Interviewer: The target is a DUF4142 domain-containing protein from Sphingomonadales: MKKLHLILGFTSALALSACGGNETTTTTTNTVTTDNGVVVPADANLADNALTTGEPLSPAQKFVNEVGASDYFEVEAGKIAQDKAKAQTLKDFGKLMVEHHNASTEKLKTAAGKASPVIAPNPALNTEQEANLEALRQADDAAFDALYKTQQVAAHEKALAAVKAYAAGGEVAELKAFAKEAEKVVQAHLTKIKSL

The starting nanobody is: QWQLVESGGGLVQAGGSLRLSCTASGFTYDYVLDAWYRQTAGNEREWVAFILPDGITGYAKSVKGRFTISRDNAKNTVYLQMNSLKPEDTAVYYCATYVKDSSGIGNLHWGQGTPVTVSS

Here is the predicted structure of the unmutated complex.
């Protein structure tokens, strides 16, 4: 039985007992231990209007959470590809994903920290991202490269649409600027993976 | 609105066979990937197999050689042929399909699941 460890940073002191100085525990937590509330999976948007809670996330908060989760997914998938891909070009792409999406996460935190009020990222992998990582871990040697490429094309197409949308219509200037720059990087990644 | 419907689950003795089916209806855009996952109580969904539009397939180590994924494009149906079943294959089996909408944005869609029980 495989153990899922992708949610736990090692020894994330388990805010379980932490009272920190700032408690934003007004939300009844039901998924993650962060204080920003529940991450809404991308596949839930079809039912959101029918099941809308009283406190939906702002577009900025939703964007920050989605980009943060995407970056985390790409870093983890890239680590797996560096280990398991057969083609050196895909191993190299995996390394590029680790480097660029770690850098993206730092830029995202900086941009979100300049927002007023400050936006704290609360990234959590959605069901699709968890399923995709599990498939990469389990894929046999013959199938890994094709699976990784297919997932990367789909993930970057989705990410490109998200950053374009926020760049055009986002409400937080610093995050719009981030999205405009991210669009260029995501487009370059998408072009590169399609060529491999 | 489109749907995925699994069928073919049930109770079977160890060593037996089952064929699961998953039929997609209502979608009008190209699929990117079909997959099967399975889940036992209290655990995360475990990937089982995938098939790509070009026919490339892949399997989890625990099922390779016993399970075969295939697709009938005319029926918009993906199959999982499960042979030489073992008690550890007992789970709820889910099909999953990555499908692009008219804007080119794809999402992974899940069926409702079909239970499989393998008795020893």
């Amino acid at each position: 039985m495989k153990k899922l460890h992708l949610i736990l940073g090692f020894t994330s002191a388990l805010a379980l007992s932490a009272c920190g100085g700032n408690e934003t525990t007004t939300t009844t937590t039901n998924t993650v231990t962060t204080d920003n509330g529940v991450v809404v999976p991308a596949d839930a948007n079809l039912a959101d209007n029918a099941l809308t809670t009283g406190e939906p996330l702002s577009p900025a908060q939703k964007f920050v959470n989605e980009v943060g989760a995407s970056d985390y997914f790409e870093v983890e998938a890239g680590k797996i590809a560096q280990d398991k891909a057969k083609a050196q070009t895909l191993k190299d792409f995996g390394k590029l994903m680790v480097e660029h999406h770690n850098a993206s996460t730092e830029k995202l935190k900086t941009a979100a920290g300049k927002a007023s009020p400050v936006i704290a990222p609360n990234p959590a992998l959605n069901t699709e991202q968890e399923a995709n990582l599990e498939a990469l871990r389990q894929a046999d040697d013959a199938a890994f490269d094709a699976l990784y490429k297919t997932q990367q094309v789909a993930a970057h197409e989705k990410a490109l649409a998200a950053v374009k949308a926020y760049a055009a219509g986002g409400e937080v200037a610093e995050l719009k600027a981030f999205a405009k720059e991210a669009e260029k990087v995501v487009q370059a990644h998408l072009t590169k993976i399609k060529s491999l | 609105q489109w749907q995925l419907v699994e069928s073919g689950g049930g109770l079977v003795q160890a060593g037996g066979s089952l064929r699961l089916s998953c039929t997609a209806s209502g979608f009008t855009y190209d699929y990117v990937l079909d997959a099967w996952y399975r889940q036992t109580a209290g655990n995360e969904r475990e990937w089982v197999a995938f098939i790509l539009p070009d026919g490339i397939t892949g399997y989890a180590k625990s099922v390779k050689g016993r399970f075969t994924i295939s697709r009938d494009n005319a029926k918009n149906t993906v199959y999982l042929q499960m042979n030489s079943l073992k008690p550890e294959d007992t789970a709820v089996y889910y099909c999953a399909t990555y499908v692009k909408d008219s804007s080119g944005i794809g999402n992974l869609h899940w069926g409702q699941g079909t239970p499989v029980t393998v008795s020893s």

Every structure and outcome here is computed, not measured.

Numbering each chain sequentially, the first candidate has valine in place of the binder's Ile56, proline in place of Thr57 and leucine in place of Tyr59. Could that tighten its hold?

Designer: No, the predicted hold is far looser. In the starting CDR2, Ile56 rests against the target's Ala146, while Thr57 and Tyr59 only graze the surface. The candidate cannot be placed reliably, though proline may distort the backbone.

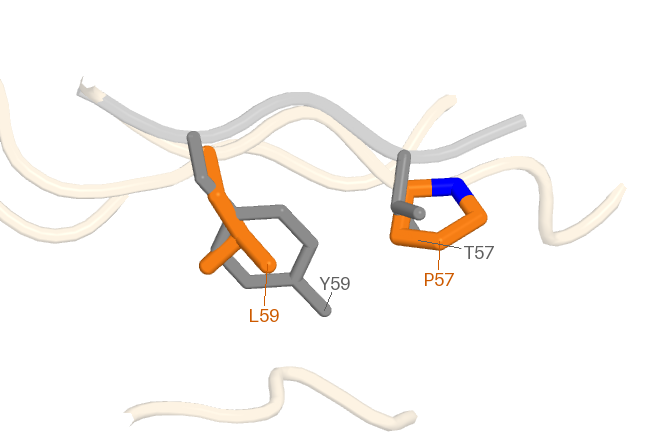
Leucine in place of Tyr59 and proline in place of Thr57 are overlaid on the earlier pose, with old side chains gray, new ones orange and no target residues (otherwise blue) in range. Throughout, dashed lines are the polar contacts of just the one model drawn; the text goes by what most predictions agree on, which may be fewer bonds.

Interviewer: Estimate what valine in place of Ile56 and phenylalanine in place of Tyr98 do to binding.

Designer: They likely impair it, and no dependable pose emerges. Valine shortens the side chain meeting the target's Ala146, and phenylalanine removes the hydroxyl from a CDR3 ring lying against its Ala154. Either could matter.

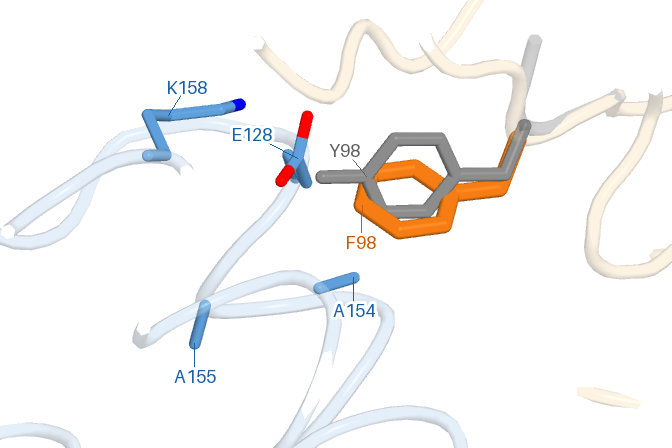
Phenylalanine in place of Tyr98 is overlaid near target Glu128, Ala154 and Lys158.

Interviewer: Describe binding with alanine in place of Val32, asparagine in place of Asp34 and tryptophan in place of Gly106.

Designer: It is predicted to be tighter, making this the incumbent. In CDR3, Gly106's backbone hydrogen bond to target Lys158 gives way to an indole that covers target Ala154 and hydrogen-bonds to Glu157. In CDR1, position 32 still brushes target Thr150, and 34 still lacks a steady partner. The binder's Leu33 now meets Thr150 and its Tyr98 bonds to target Asn132, while its Lys100 loses a salt bridge to Glu157. No single swap can take the credit.

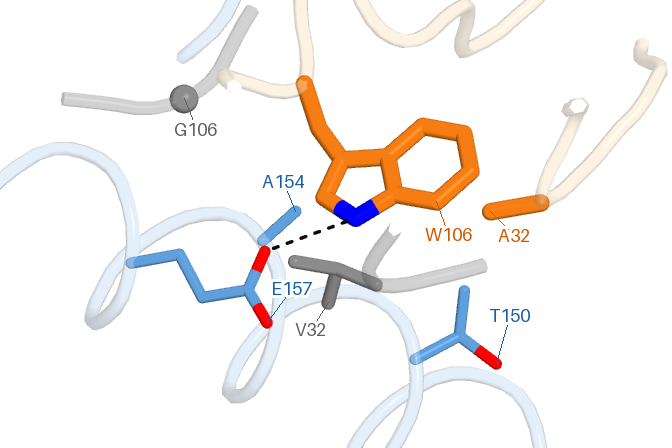
Tryptophan in place of Gly106 and alanine in place of Val32 appear with target Thr150, Ala154 and Glu157.

Interviewer: Would lysine in place of Leu52 and phenylalanine in place of Tyr59 be preferred?

Designer: No, the incumbent is expected to bind far better. Its Leu52 sits against target Ala146, with Tyr59 at the fringe. The new pose is uncertain, but burying a charge beside a methyl group is plausibly costly.

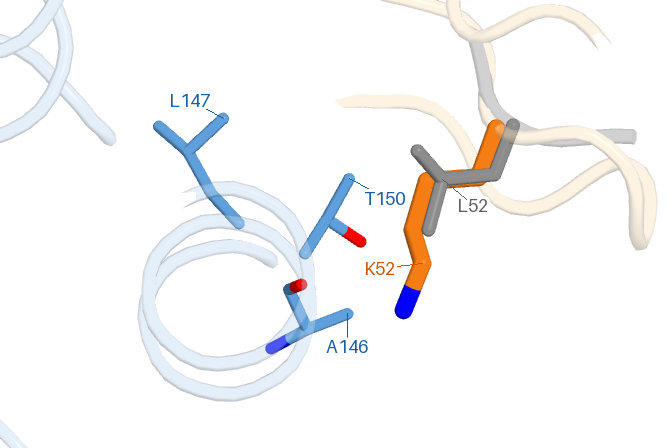
Lysine in place of Leu52 is overlaid near target Ala146, Leu147 and Thr150.

Interviewer: Is it a downgrade to have glutamate in place of Asp30, methionine in place of Tyr98 and glycine in place of Trp106?

Designer: Yes, a predicted downgrade. Methionine keeps contact with target Ala154 but loses tyrosine's hydrogen bonds to Glu128 and Asn132. Glycine only skims the target where tryptophan packed and bonded, and position 30 stays unengaged. The binder's Lys100 regains its salt bridge, while its Leu33 loses its packing.

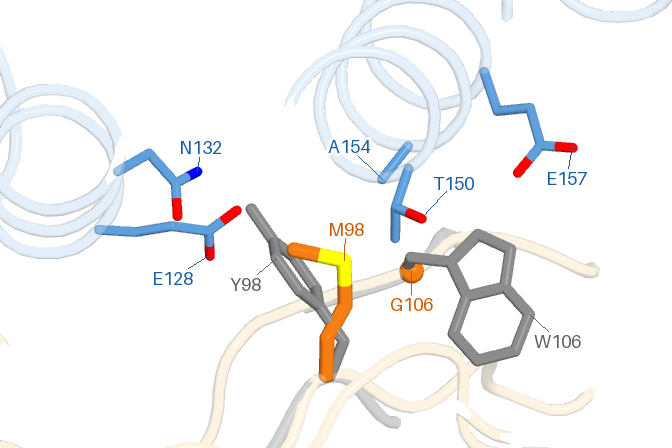
Methionine in place of Tyr98 and glycine in place of Trp106 appear with target Glu128, Asn132, Ala154 and Glu157.

Interviewer: Could proline in place of Ala32, methionine in place of Tyr98 and valine in place of Ile105 tighten the hold?

Designer: No, the computed hold is far looser, with no trustworthy pose. Methionine lacks tyrosine's bonding hydroxyl, valine trims the side chain against the target's Lys158 and Ala161, and proline may strain CDR1.

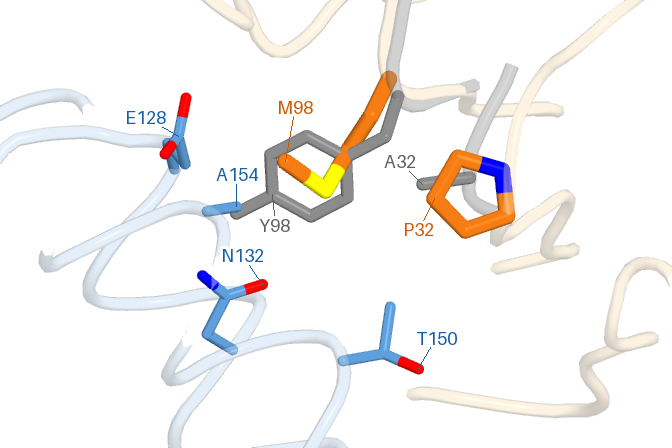
Methionine in place of Tyr98 and proline in place of Ala32 are overlaid near target Glu128, Asn132, Thr150 and Ala154.

Interviewer: Estimate the effect of glutamine in place of Leu52, tyrosine in place of Ile105 and histidine in place of Trp106.

Designer: They likely impair binding severely. The outgoing residues cover the target's Ala146, Ala161 and Ala154, respectively. More polar replacements may suit those alanines poorly, though no reliable structure supports that reading.

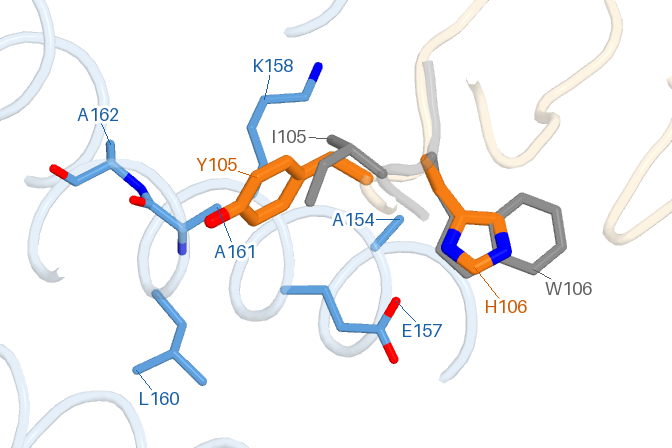
Histidine in place of Trp106 and tyrosine in place of Ile105 are overlaid near target Ala154, Glu157, Lys158 and Ala161.

Interviewer: Describe binding with histidine in place of Phe50, glutamine in place of Thr57 and tryptophan in place of Tyr59.

Designer: It is modelled as far weaker, with the pose unresolved. Phe50 lies on the target's nonpolar Ala143 and Leu147, whereas the other two are peripheral. That makes the smaller, polar histidine a reasonable suspect.

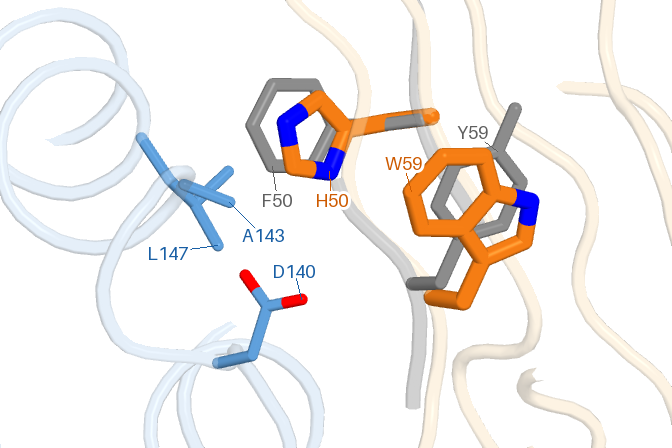
Histidine in place of Phe50 and tryptophan in place of Tyr59 appear with target Asp140, Ala143 and Leu147.

Interviewer: Would glutamine in place of both Ile105 and Asn107, with lysine in place of Leu108, be preferred?

Designer: No, the incumbent is predicted to bind far better. Its Ile105 and Asn107 hold target Lys158 by packing and hydrogen bonding, respectively, and its Leu108 grips target Glu128. The candidate sits differently, with neither glutamine engaged and the lysine just grazing target Gln138 and Asp140. This CDR3 stretch may help orient the binder.

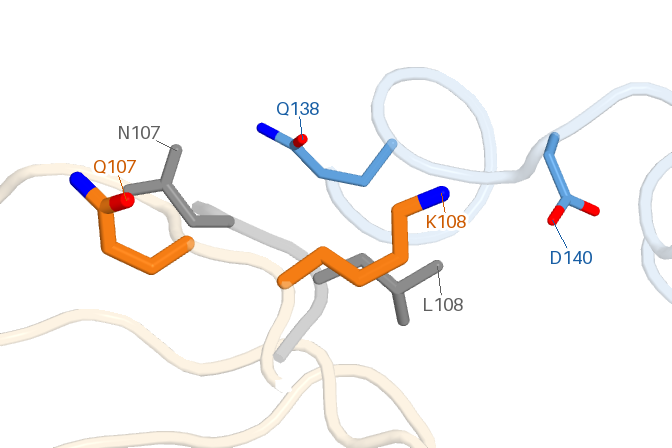
Lysine in place of Leu108 and glutamine in place of Asn107 appear with target Gln138 and Asp140, the old binder overlaid on the new pose.

Interviewer: Is it a downgrade to have valine in place of Ala32, methionine in place of Tyr98 and glycine in place of Trp106?

Designer: No, a predicted upgrade, and the new incumbent. The tyrosine and tryptophan hydrogen bonds go, but Met98 stays against target Ala154 and Gly106's backbone bonds to target Lys158. The binder's Lys100 again pairs with target Glu157, and its Leu52 takes over from Leu33 against target Thr150. The fifth candidate loses with the same swaps at 98 and 106, differing only in having Glu30 and Ala32, so the CDR1 context appears to matter.

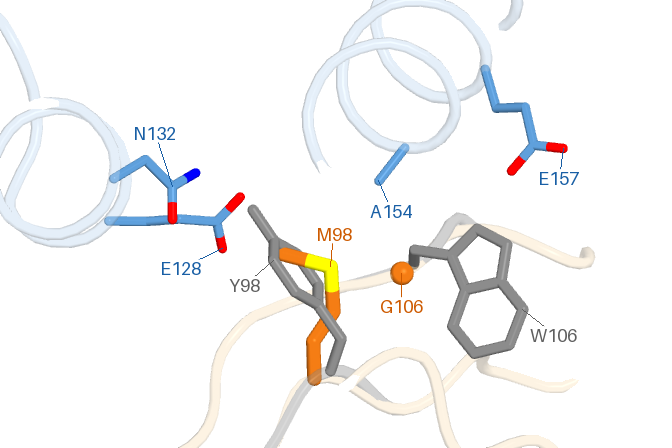
Methionine in place of Tyr98 and glycine in place of Trp106 appear with target Glu128, Asn132, Ala154 and Glu157.

Interviewer: Could threonine in place of Ile56, alanine in place of Val99 and tryptophan in place of Gly106 tighten the hold?

Designer: No, the expected hold is far looser. Threonine hardly reaches target Ala146, which isoleucine covers. Tryptophan trades glycine's backbone bond for contacts with target Ala154 and Glu157, and the binder's Val32 settles against target Thr150. Position 99 has no steady partner either way. Lost CDR2 packing or an altered CDR3 shape may outweigh the added contacts.

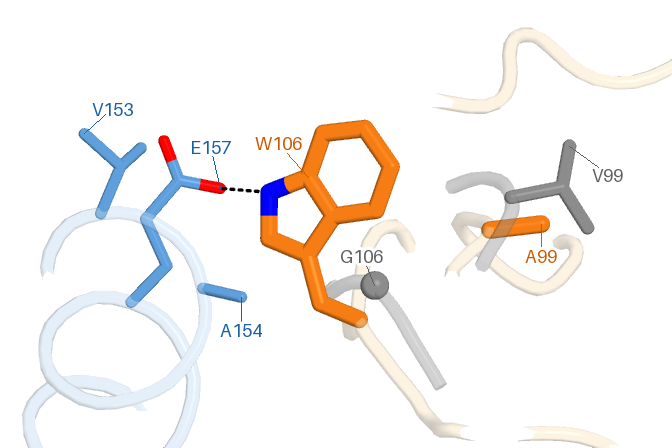
Tryptophan in place of Gly106 and alanine in place of Val99 appear with target Val153, Ala154 and Glu157.

Interviewer: Estimate the effect of threonine in place of Leu33, alanine in place of Gly58 and aspartate in place of Gly106.

Designer: They likely impair binding greatly, leaving no convincing pose. Leu33 and Gly58 touch the target only lightly, while Gly106 bonds to its Lys158. Aspartate might be repelled by target Glu157, and replacing either glycine could constrain the backbone.

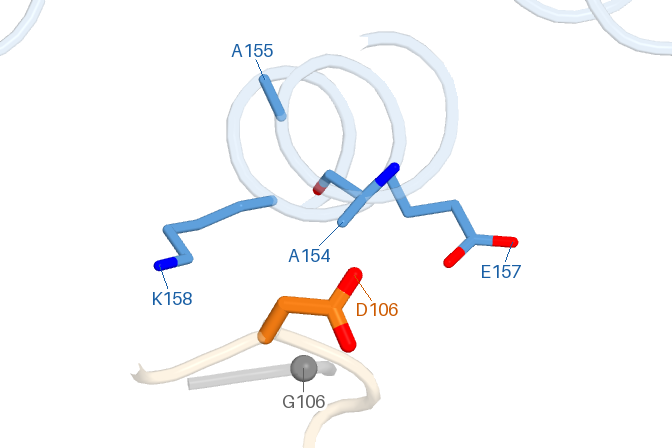
Aspartate in place of Gly106 is overlaid near target Ala154, Glu157 and Lys158.

Interviewer: Describe binding with glutamate in place of Asp30 and isoleucine in place of Tyr31.

Designer: It is computed to be tighter, so this becomes the incumbent. Neither CDR1 position steadily contacts the target before or after, so the contacts don't explain the gain.

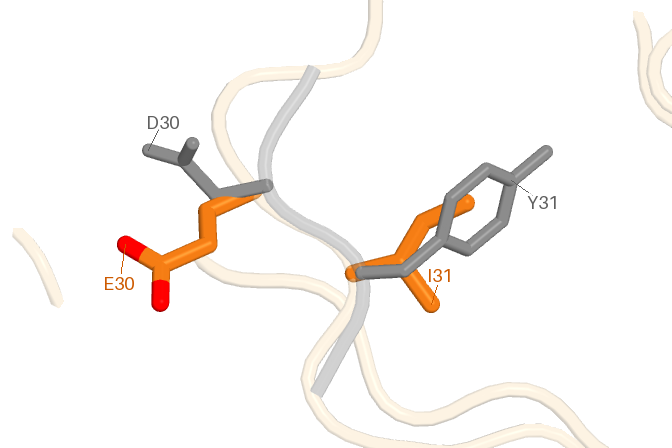
Glutamate in place of Asp30 and isoleucine in place of Tyr31 appear with the old binder overlaid on the new pose.

Interviewer: Would glutamine in place of Leu52 and glutamate in place of Ile105 be preferred?

Designer: No, the predictions strongly favor the incumbent, where Leu52 meets target Thr150 and Ile105 leans on target Lys158. Glutamate might seem a natural partner for lysine, but nonpolar packing may matter more at both sites. Without a dependable pose, that remains an inference.

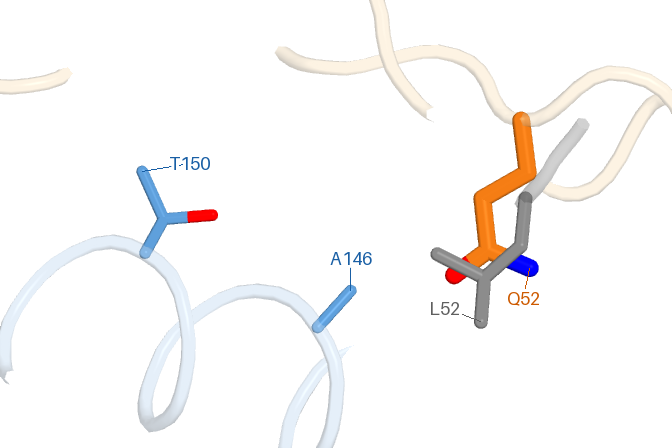
Glutamine in place of Leu52 appears with target Ala146 and Thr150.

Interviewer: Is it a downgrade to have threonine in place of Leu52 and lysine in place of Tyr59?

Designer: Yes, a large predicted downgrade, with no clear placement. Threonine offers target Thr150 less nonpolar surface than leucine does. Tyr59 brushes target Asp140, but any attraction lysine adds there seems insufficient.

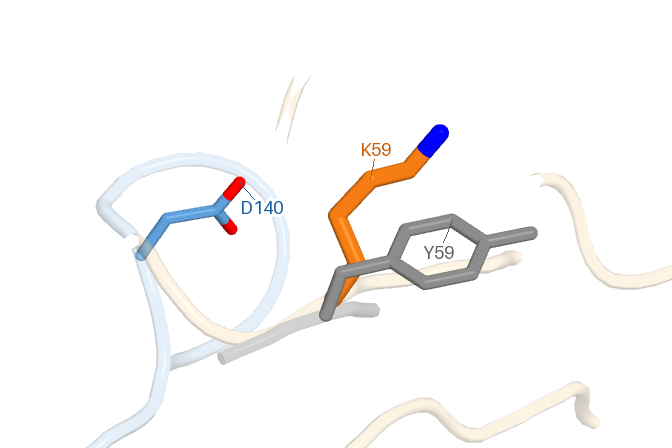
Lysine in place of Tyr59 appears with target Asp140.

Interviewer: Which design is best overall?

Designer: The thirteenth candidate, which has a confidently modelled interface and is predicted to bind far better than the start. It carries glutamate in place of Asp30, isoleucine in place of Tyr31, asparagine in place of Asp34 and methionine in place of Tyr98.

Its sequence is: QWQLVESGGGLVQAGGSLRLSCTASGFTYEIVLNAWYRQTAGNEREWVAFILPDGITGYAKSVKGRFTISRDNAKNTVYLQMNSLKPEDTAVYYCATMVKDSSGIGNLHWGQGTPVTVSS

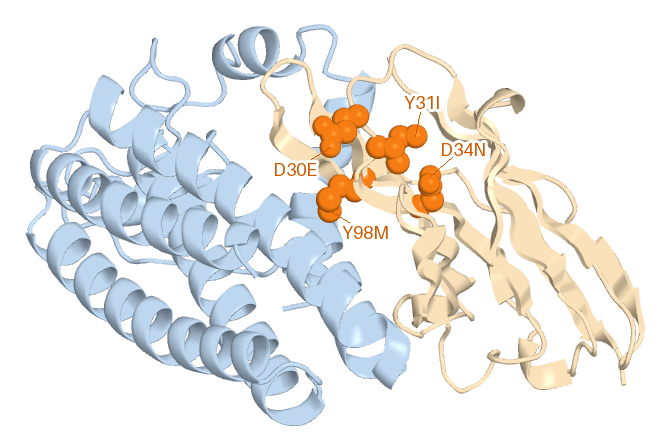
The final complex shows the target in pale blue, the binder in pale orange and side chains that differ from the start as orange spheres.

Interviewer: What does this target want from a binder?

Designer: The predictions favor nonpolar cover for its alanine-rich helices. In CDR2, that means aromatic Phe50 on target Ala143 and Leu147, and aliphatic Leu52 and Ile56 on target Thr150 and Ala146. The framework, never varied here, adds the rings of Tyr37, Trp47 and Trp110 between target Thr127 and Ala139, and a salt bridge from Lys64 to target Asp140.

In CDR3, they favor positive Lys100 opposite target Glu157 and nonpolar Leu108 against target Glu128, with aliphatic Ile105 and hydrogen-bonding Gly106 and Asn107 around target Lys158. The best choices at 98 and 106 seem to depend on the accompanying residues, including those in CDR1.

They disfavor polar or charged replacements at binder positions 50, 52, 56, 105 and 108, and prolines at 32 and 57. Each of those swaps comes bundled with others, so the overall pattern is firmer than any single attribution.